Variants of a minibinder against HupG

The target is the hydrogenase expression/formation protein HupG from Alphaproteobacteria: MHDFHMPDTAPPSGKTHPLVARLTTEFGWPRLENAHDLREFTTRPGAHCLFVPGDAARNLETPDAAVVLPELRQAFQNAFDCAVVGDGIETELRETTRVLKTPSFLFFRDGDFLGGIEKIRDWDDYIARTSHILAAKG

The starting design is a minibinder of 63 residues: SKEEAEKAYLELHTAIRKGLLELYKDVKKEYQETGDEGVVLAFLEILRAFEKAMQAILDAIES

Computed backbone of the complex, before any changes:
Amino acid sequence: MHDFHMPDTAPPSGKTHPLVARLTTEFGWPRLENAHDLREFTTRPGAHCLFVPGDAARNLETPDAAVVLPELRQAFQNAFDCAVVGDGIETELRETTRVLKTPSFLFFRDGDFLGGIEKIRDWDDYIARTSHILAAKG
Amino acid sequence: SKEEAEKAYLELHTAIRKGLLELYKDVKKEYQETGDEGVVLAFLEILRAFEKAMQAILDAIES
Repeated sequence: MHDFHMPDTAPPSGKTHPLVARLTTEFGWPRLENAHDLREFTTRPGAHCLFVPGDAARNLETPDAAVVLPELRQAFQNAFDCAVVGDGIETELRETTRVLKTPSFLFFRDGDFLGGIEKIRDWDDYIARTSHILAAKG
Repeated sequence: SKEEAEKAYLELHTAIRKGLLELYKDVKKEYQETGDEGVVLAFLEILRAFEKAMQAILDAIES
């Protein structure tokens, strides 16, 4: 019984859960750090999904969502691209979208917020909600 | 037909993904109990293989 405690402090910035880290390092998803990045990404043509991780170092559900999103995109045959939201714009996004809980997915089309999905859901629920959101104002 | 292939794609992706969720639950529990990142990295290799196979099928449908 040698592993009876985990560090409670936030890890150094380079120590992200592998399933979260691969979103930017493996898939090359951009990280949106400020309002300019947010506007530039969400106003591109087509549909976009923002991954809002919250406090990934402390939130046990954040890696679960990181497993979901690439597969959700694949299930929708790459109908939307994705980005990871940096700490600097999470508050602005909460206020403008009214999606308050993390981890979350925020969907945009041509700069317009379509809807969000908070926290962890069953897979069929993700499919149904995403289908509904993407059908809005197509 | 292409439409039939796309429906079959979603059904297959969903079926395998649900099986992978059961494995992920065990991986998460083991990682939480032991701190061994190696179990997460091993799961990630399985996830990559799934994603690569599904992408190849999607590419074939679209060609």

All structures and binding effects here are computed rather than measured, and may be mistaken.

The first design changes the binder's E to D at position 6, K to R at position 18 and L to F at position 47. On the target, these residues respectively touch Q77, form a salt bridge with D124 and graze L19, R22, V67 and E71. The variant's predicted binding is weaker than that of the starting design, which remains the incumbent. D6 hydrogen-bonds to target Q77 and F47 rests on target L19, V67 and E71, but R18 has no steady partner. The lost salt bridge may contribute, though no replacement is isolated.

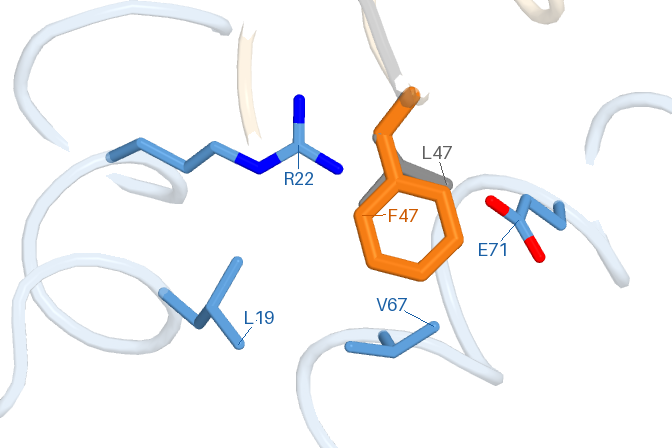
L to F at position 47 beside target L19, R22, V67 and E71, with the old side chain gray, the new one orange and target residues blue. Only one of the repeated predictions is pictured each time, with dashes for its possible hydrogen bonds; a bond that most other predictions lack is treated as absent in the text.

The next design changes K to S at position 18 and Y to K at position 24. K18 pairs with target D124, while Y24 lies against target L19, D64 and V67 and hydrogen-bonds to D64. Following these replacements, the binder is predicted to bind far more weakly. It cannot be placed reliably on the target, so new contacts are unknown. Lysine is plausibly a poor substitute for a ring covering nonpolar surface.

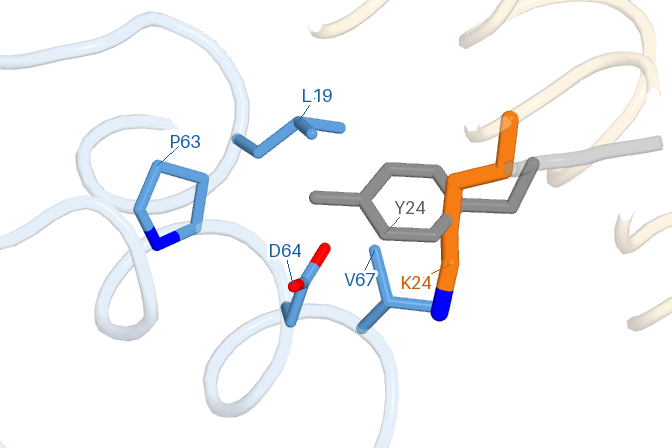
Y to K at position 24, with target L19, P63, D64 and V67.

Another design changes T to I at position 14, T to K at position 34 and E to N at position 62. T14 touches target W123, T34 has no steady partner and E62 grazes target Q77. Relative to the incumbent, the replacements greatly weaken the modelled association. I14 reaches target W123 and I127, K34 and N62 make no lasting contact, and contacts appear elsewhere. These changes do not explain the loss.

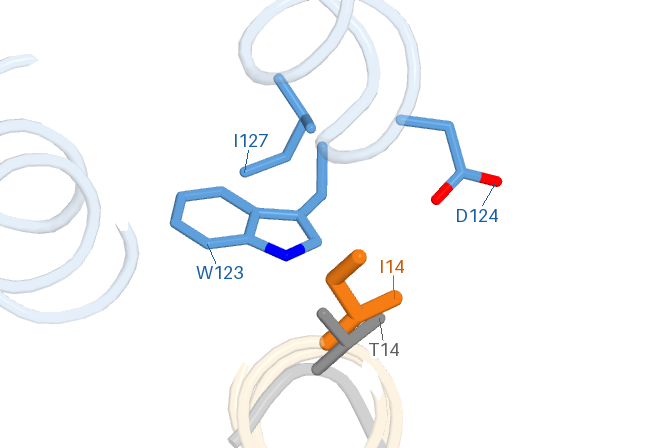
T to I at position 14, with target W123, D124 and I127.

Y to E at position 24 is combined with L to F at position 41. Y24 covers target L19, D64 and V67, and L41 touches target P18. Predicted binding for this design is far weaker than the incumbent's. F41 still meets target P18, but binder E37 and V40 lose it. E24 places a negative charge beside target D64, so repulsion probably compounds the loss of the ring.

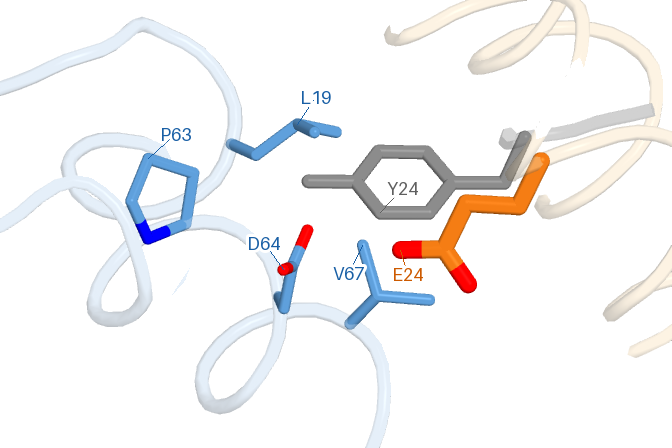
Y to E at position 24, with target L19, P63, D64 and V67.

The following design changes H to R at position 13 and L to I at position 44. H13 contacts target E71, Q74, A75 and W123, and L44 contacts target L19 and R22. After these replacements, the binder is expected to bind more strongly, and it becomes the incumbent. R13 keeps a hydrogen bond to target Q74 and adds a salt bridge with E71, while I44 extends to target P18. Either gain may outweigh the contacts lost, which include the bridge from K18 to target D124.

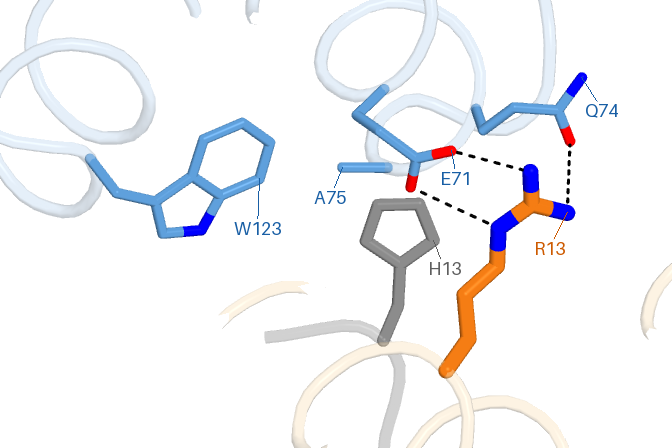
H to R at position 13, with target E71, Q74, A75 and W123.

On this background come V to H at position 40, F to L at position 43 and R to Y at position 48. V40 sits against target H17, P18 and L19, F43 touches target V67, and R48 pairs with target E26. The replacements sharply weaken the computed association, and no reliable bound arrangement emerges. Crowding by histidine or loss of the salt bridge could be responsible.

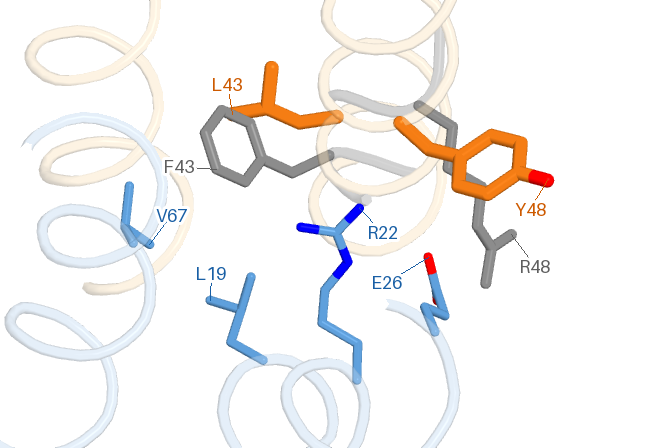
R to Y at position 48 and F to L at position 43, laid onto the incumbent's pose, with target L19, R22, E26 and V67.

The next design changes L to I at position 12 and R to H at position 13. L12 has no steady target contact, whereas R13 engages target E71 and Q74. This variant's modelled binding falls far below the incumbent's. H13 hydrogen-bonds to target Q74 and the E71 backbone, but neither it nor binder R17 now forms a salt bridge with E71. That may be costly in this background, as may isoleucine's lower helix propensity.

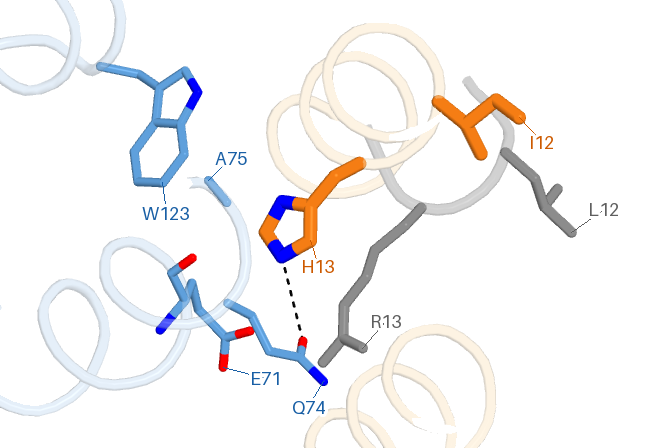
R to H at position 13 and L to I at position 12, with target E71, Q74, A75 and W123.

Another design changes Y to W at position 9, R to F at position 17 and Q to E at position 32. Y9 grazes target Q74, R17 pairs with target E71 and touches W123, and Q32 grazes target L60. With these replacements, the binder is predicted to bind more strongly, and all three are carried forward. W9 lies on target Q74 and A75, F17 spans target V67, E71 and W123, and E32 stays peripheral. The new rings probably bury more of this partly nonpolar surface.

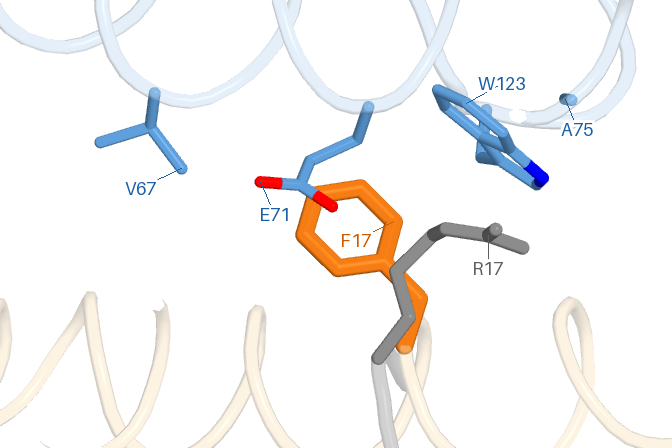
R to F at position 17, with target V67, E71, A75 and W123.

The new incumbent receives R to V at position 48, F to K at position 50 and L to R at position 58. R48 pairs with target E26, F50 skims target E71 and L58 touches target Q77. Together the replacements weaken the predicted association. K50 gains a salt bridge with target E71, but V48 and R58 scarcely reach the target and binder W9 loses its contacts. The new charge pair apparently cannot compensate.

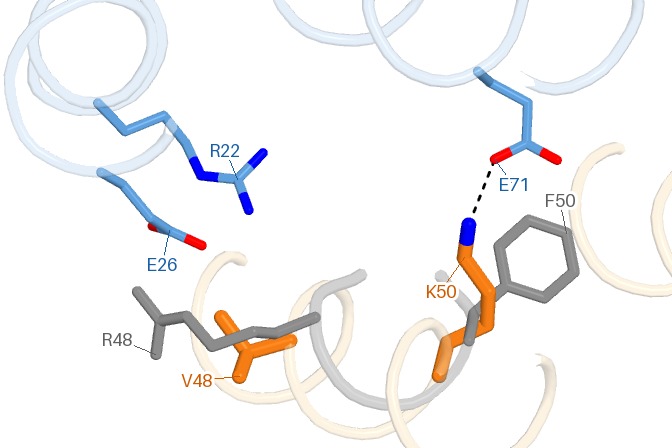
R to V at position 48 and F to K at position 50, with target R22, E26 and E71.

Next come E to W at position 33, L to P at position 47 and F to Y at position 50. L47 rests on target R22, while E33 and F50 only brush target H2 and E71, respectively. Computed binding for this design is far weaker than the incumbent's. P47 meets target L19 and V67, Y50 hydrogen-bonds to target E71, and W33 finds no partner. The binder shifts, plausibly because proline distorts its second helix.

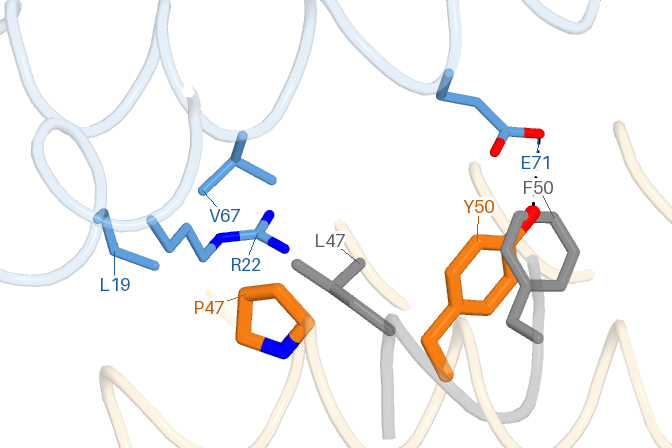
L to P at position 47 and F to Y at position 50, with target L19, R22, V67 and E71.

A further design changes F to R at position 17 and E to W at position 37. F17 covers target V67, E71 and W123, and E37 pairs with target K15 and touches P18. Following the replacements, the binder is expected to bind much more weakly. R17 regains its bridge to target E71, and W37 trades the K15 bridge for contacts with target T9, A10, P11 and H17. The binder shifts and its W9 and L10 leave target A75, suggesting a poorer overall fit.

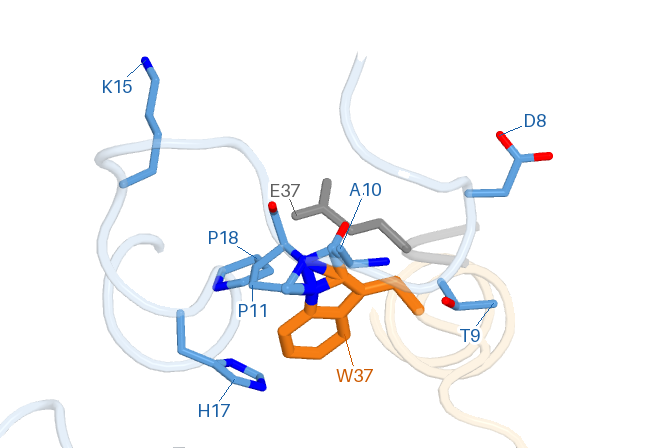
E to W at position 37, with target D8, T9, A10, P11, K15, H17 and P18.

The next design changes E to K at position 6, R to H at position 13 and E to Q at position 32. E6 grazes target Q77, E32 grazes target F4 and L60, and R13 engages target E71, Q74 and A75. The replacements leave the modelled association about the same and are not kept. K6 and Q32 remain marginal, while H13 loses the salt bridge but adds target W123. Histidine's cost may depend on its neighbours, here binder L12 and F17.

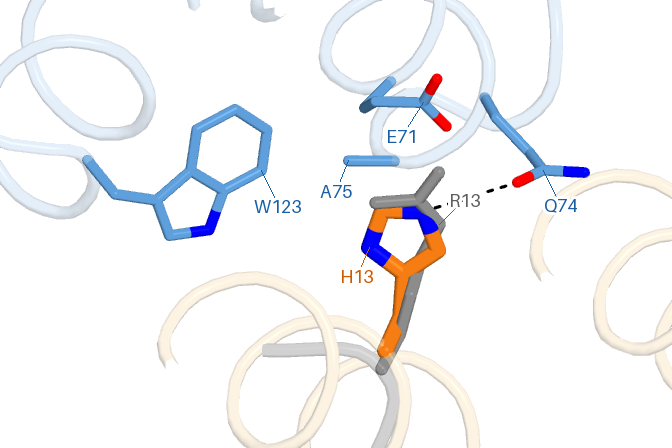
R to H at position 13, with target E71, Q74, A75 and W123.

E to M at position 32 is paired with E to Y at position 51. E32 skims target F4 and L60. E51 forms a salt bridge with target R22 and a backbone hydrogen bond with Q74, but lies near the target's acidic E26 and E71. This design's predicted binding is weaker than the incumbent's. M32 stays marginal, and Y51 exchanges the glutamate's contacts for target F27. Binder W9 and L10 lose target A75, so the bulky ring may unseat the first helix.

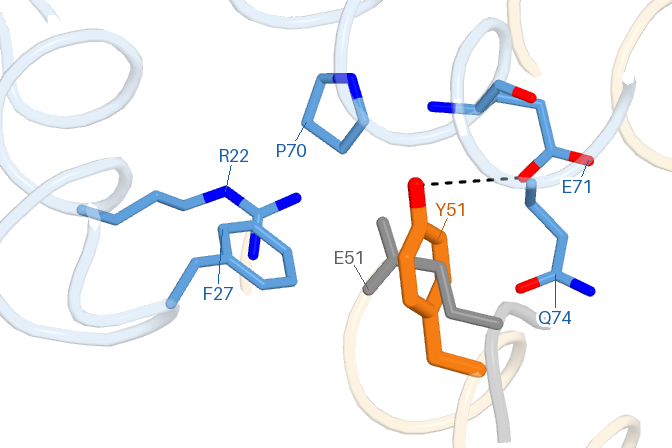
E to Y at position 51, with target R22, F27, P70, E71 and Q74.

Another design changes T to A at position 14 and K to N at position 28. T14 touches target W123, while K28 pairs with target D64 and hydrogen-bonds to the L60 backbone. After these replacements, the binder is computed to bind more weakly. Both shorter side chains hardly reach their former partners, and lysine's length and charge are plausibly missed beside the aspartate.

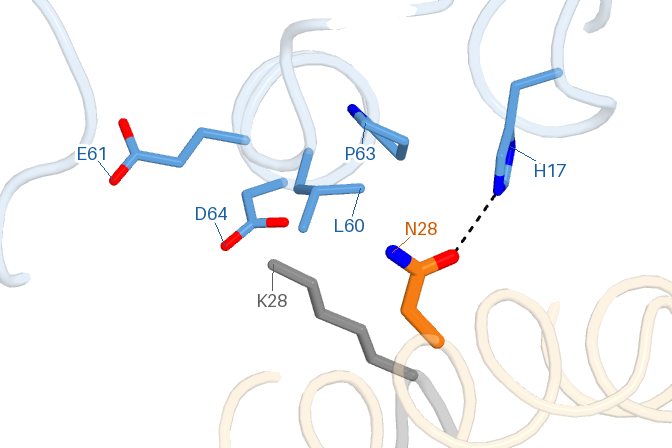
K to N at position 28, with target H17, L60, E61, P63 and D64.

The following design changes T to N at position 14, A to S at position 15 and E to Q at position 32. T14 rests on target W123, A15 has no steady partner and E32 brushes target F4 and L60. The replacements scarcely alter the predicted association, and the incumbent stays. N14 touches and hydrogen-bonds to target W123, apparently an adequate substitute, while S15 and Q32 make little or no contact.

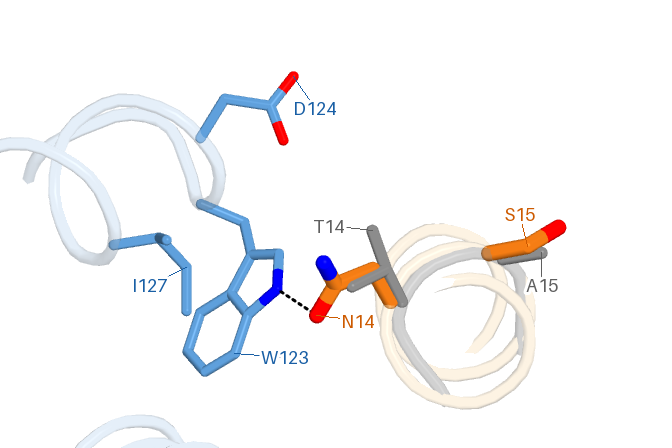
T to N at position 14 and A to S at position 15, with target W123, D124 and I127.

Next are E to Q at position 6, R to H at position 13 and E to M at position 51. E6 grazes target Q77, while R13 and E51 form salt bridges with target E71 and R22, respectively. This design's modelled binding is on par with that of the incumbent, which is retained. Q6 stays marginal, H13 hydrogen-bonds to target E71 and Q74, and M51 lies on target F27 and P70 while keeping the backbone bond to Q74. Nonpolar contact and reduced repulsion may offset the lost bridges.

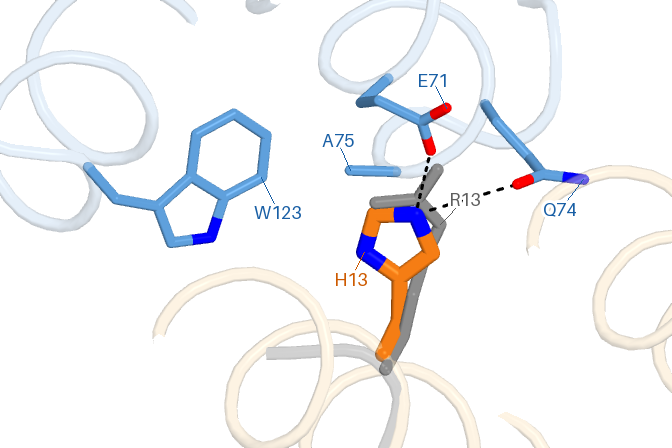
R to H at position 13, with target E71, Q74, A75 and W123.

A further design changes K to H at position 28, Y to R at position 31 and E to I at position 37. K28 holds target L60 and D64, Y31 touches target H17, and E37 contacts target K15 and P18. Following the replacements, the binder is predicted to bind far more weakly. H28 only skims its partners, R31 has none and I37 keeps just target P18. Losing the salt bridges to target D64 and K15 together is a likely cause.

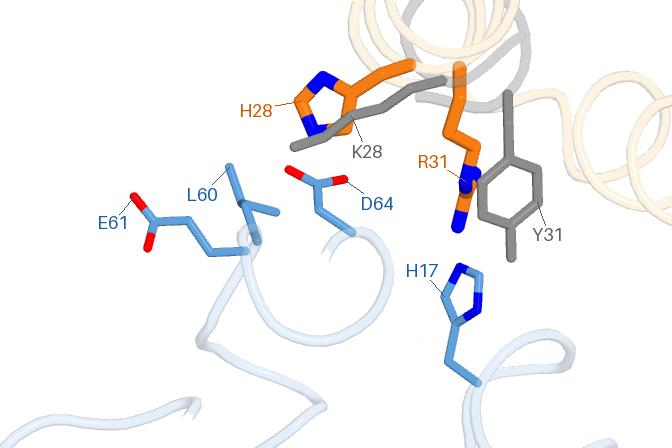
K to H at position 28 and Y to R at position 31, with target H17, L60, E61 and D64.

I to L at position 44 is combined with E to W at position 51. I44 touches target P18, L19 and R22, and E51 engages target R22, E71 and Q74. Relative to the incumbent, the replacements weaken the computed association. L44 loses target P18, W51 lies on target F27, P70 and Q74, and binder W9 loses its contacts. As with tyrosine, a large ring may disturb the fit, though leucine could contribute.

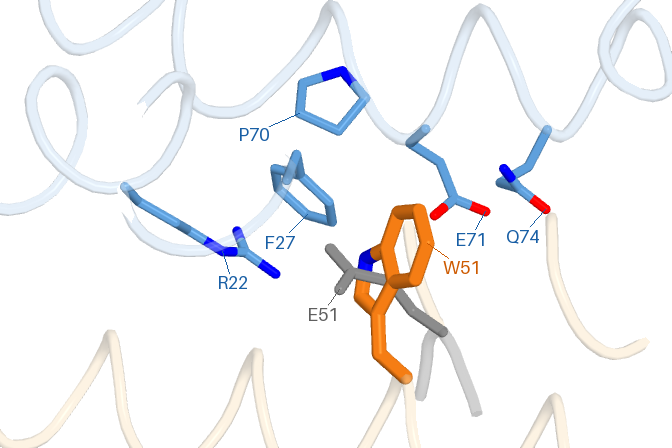
E to W at position 51, with target R22, F27, P70, E71 and Q74.

The best design overall carries W9, R13, F17, E32 and I44. Its interface is modelled with confidence, and its predicted binding is far stronger than the starting design's. Its sequence is: SKEEAEKAWLELRTAIFKGLLELYKDVKKEYEETGDEGVVLAFIEILRAFEKAMQAILDAIES

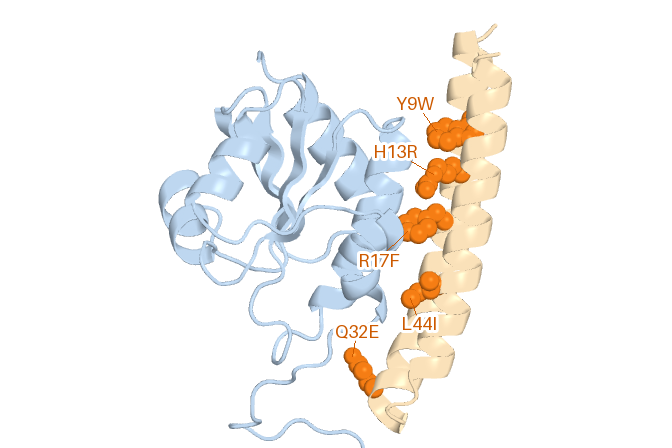
The final complex, with the target pale blue, the binder pale orange and side chains that differ from the start as orange spheres.

Because replacements come in groups, preferences at single positions remain inferences. On the binder's first helix, the predictions favor tryptophan at position 9 over target Q74 and A75, phenylalanine at 17 against target V67, E71 and W123, and tyrosine at 24 over target L19, D64 and V67. Position 13 suits a hydrogen-bonding partner for target Q74, either arginine or, alongside L12 and F17, histidine. Threonine or asparagine serves at 14. On the second helix, they favor nonpolar side chains at 40, 41, 43 and 44 around target P18, L19 and V67. Complementary charges surround these contacts, with binder K18, K28, E37 and R48 facing target D124, D64, K15 and E26, respectively.

The predictions disfavor a charged residue at 24, shorter side chains at 28, hydrophobic ones at 37, loss of arginine at 48 and proline within the second helix. Position 51 accepts glutamate or methionine more readily than a large aromatic ring. Added local contact is not favored when it comes at the expense of the fit elsewhere.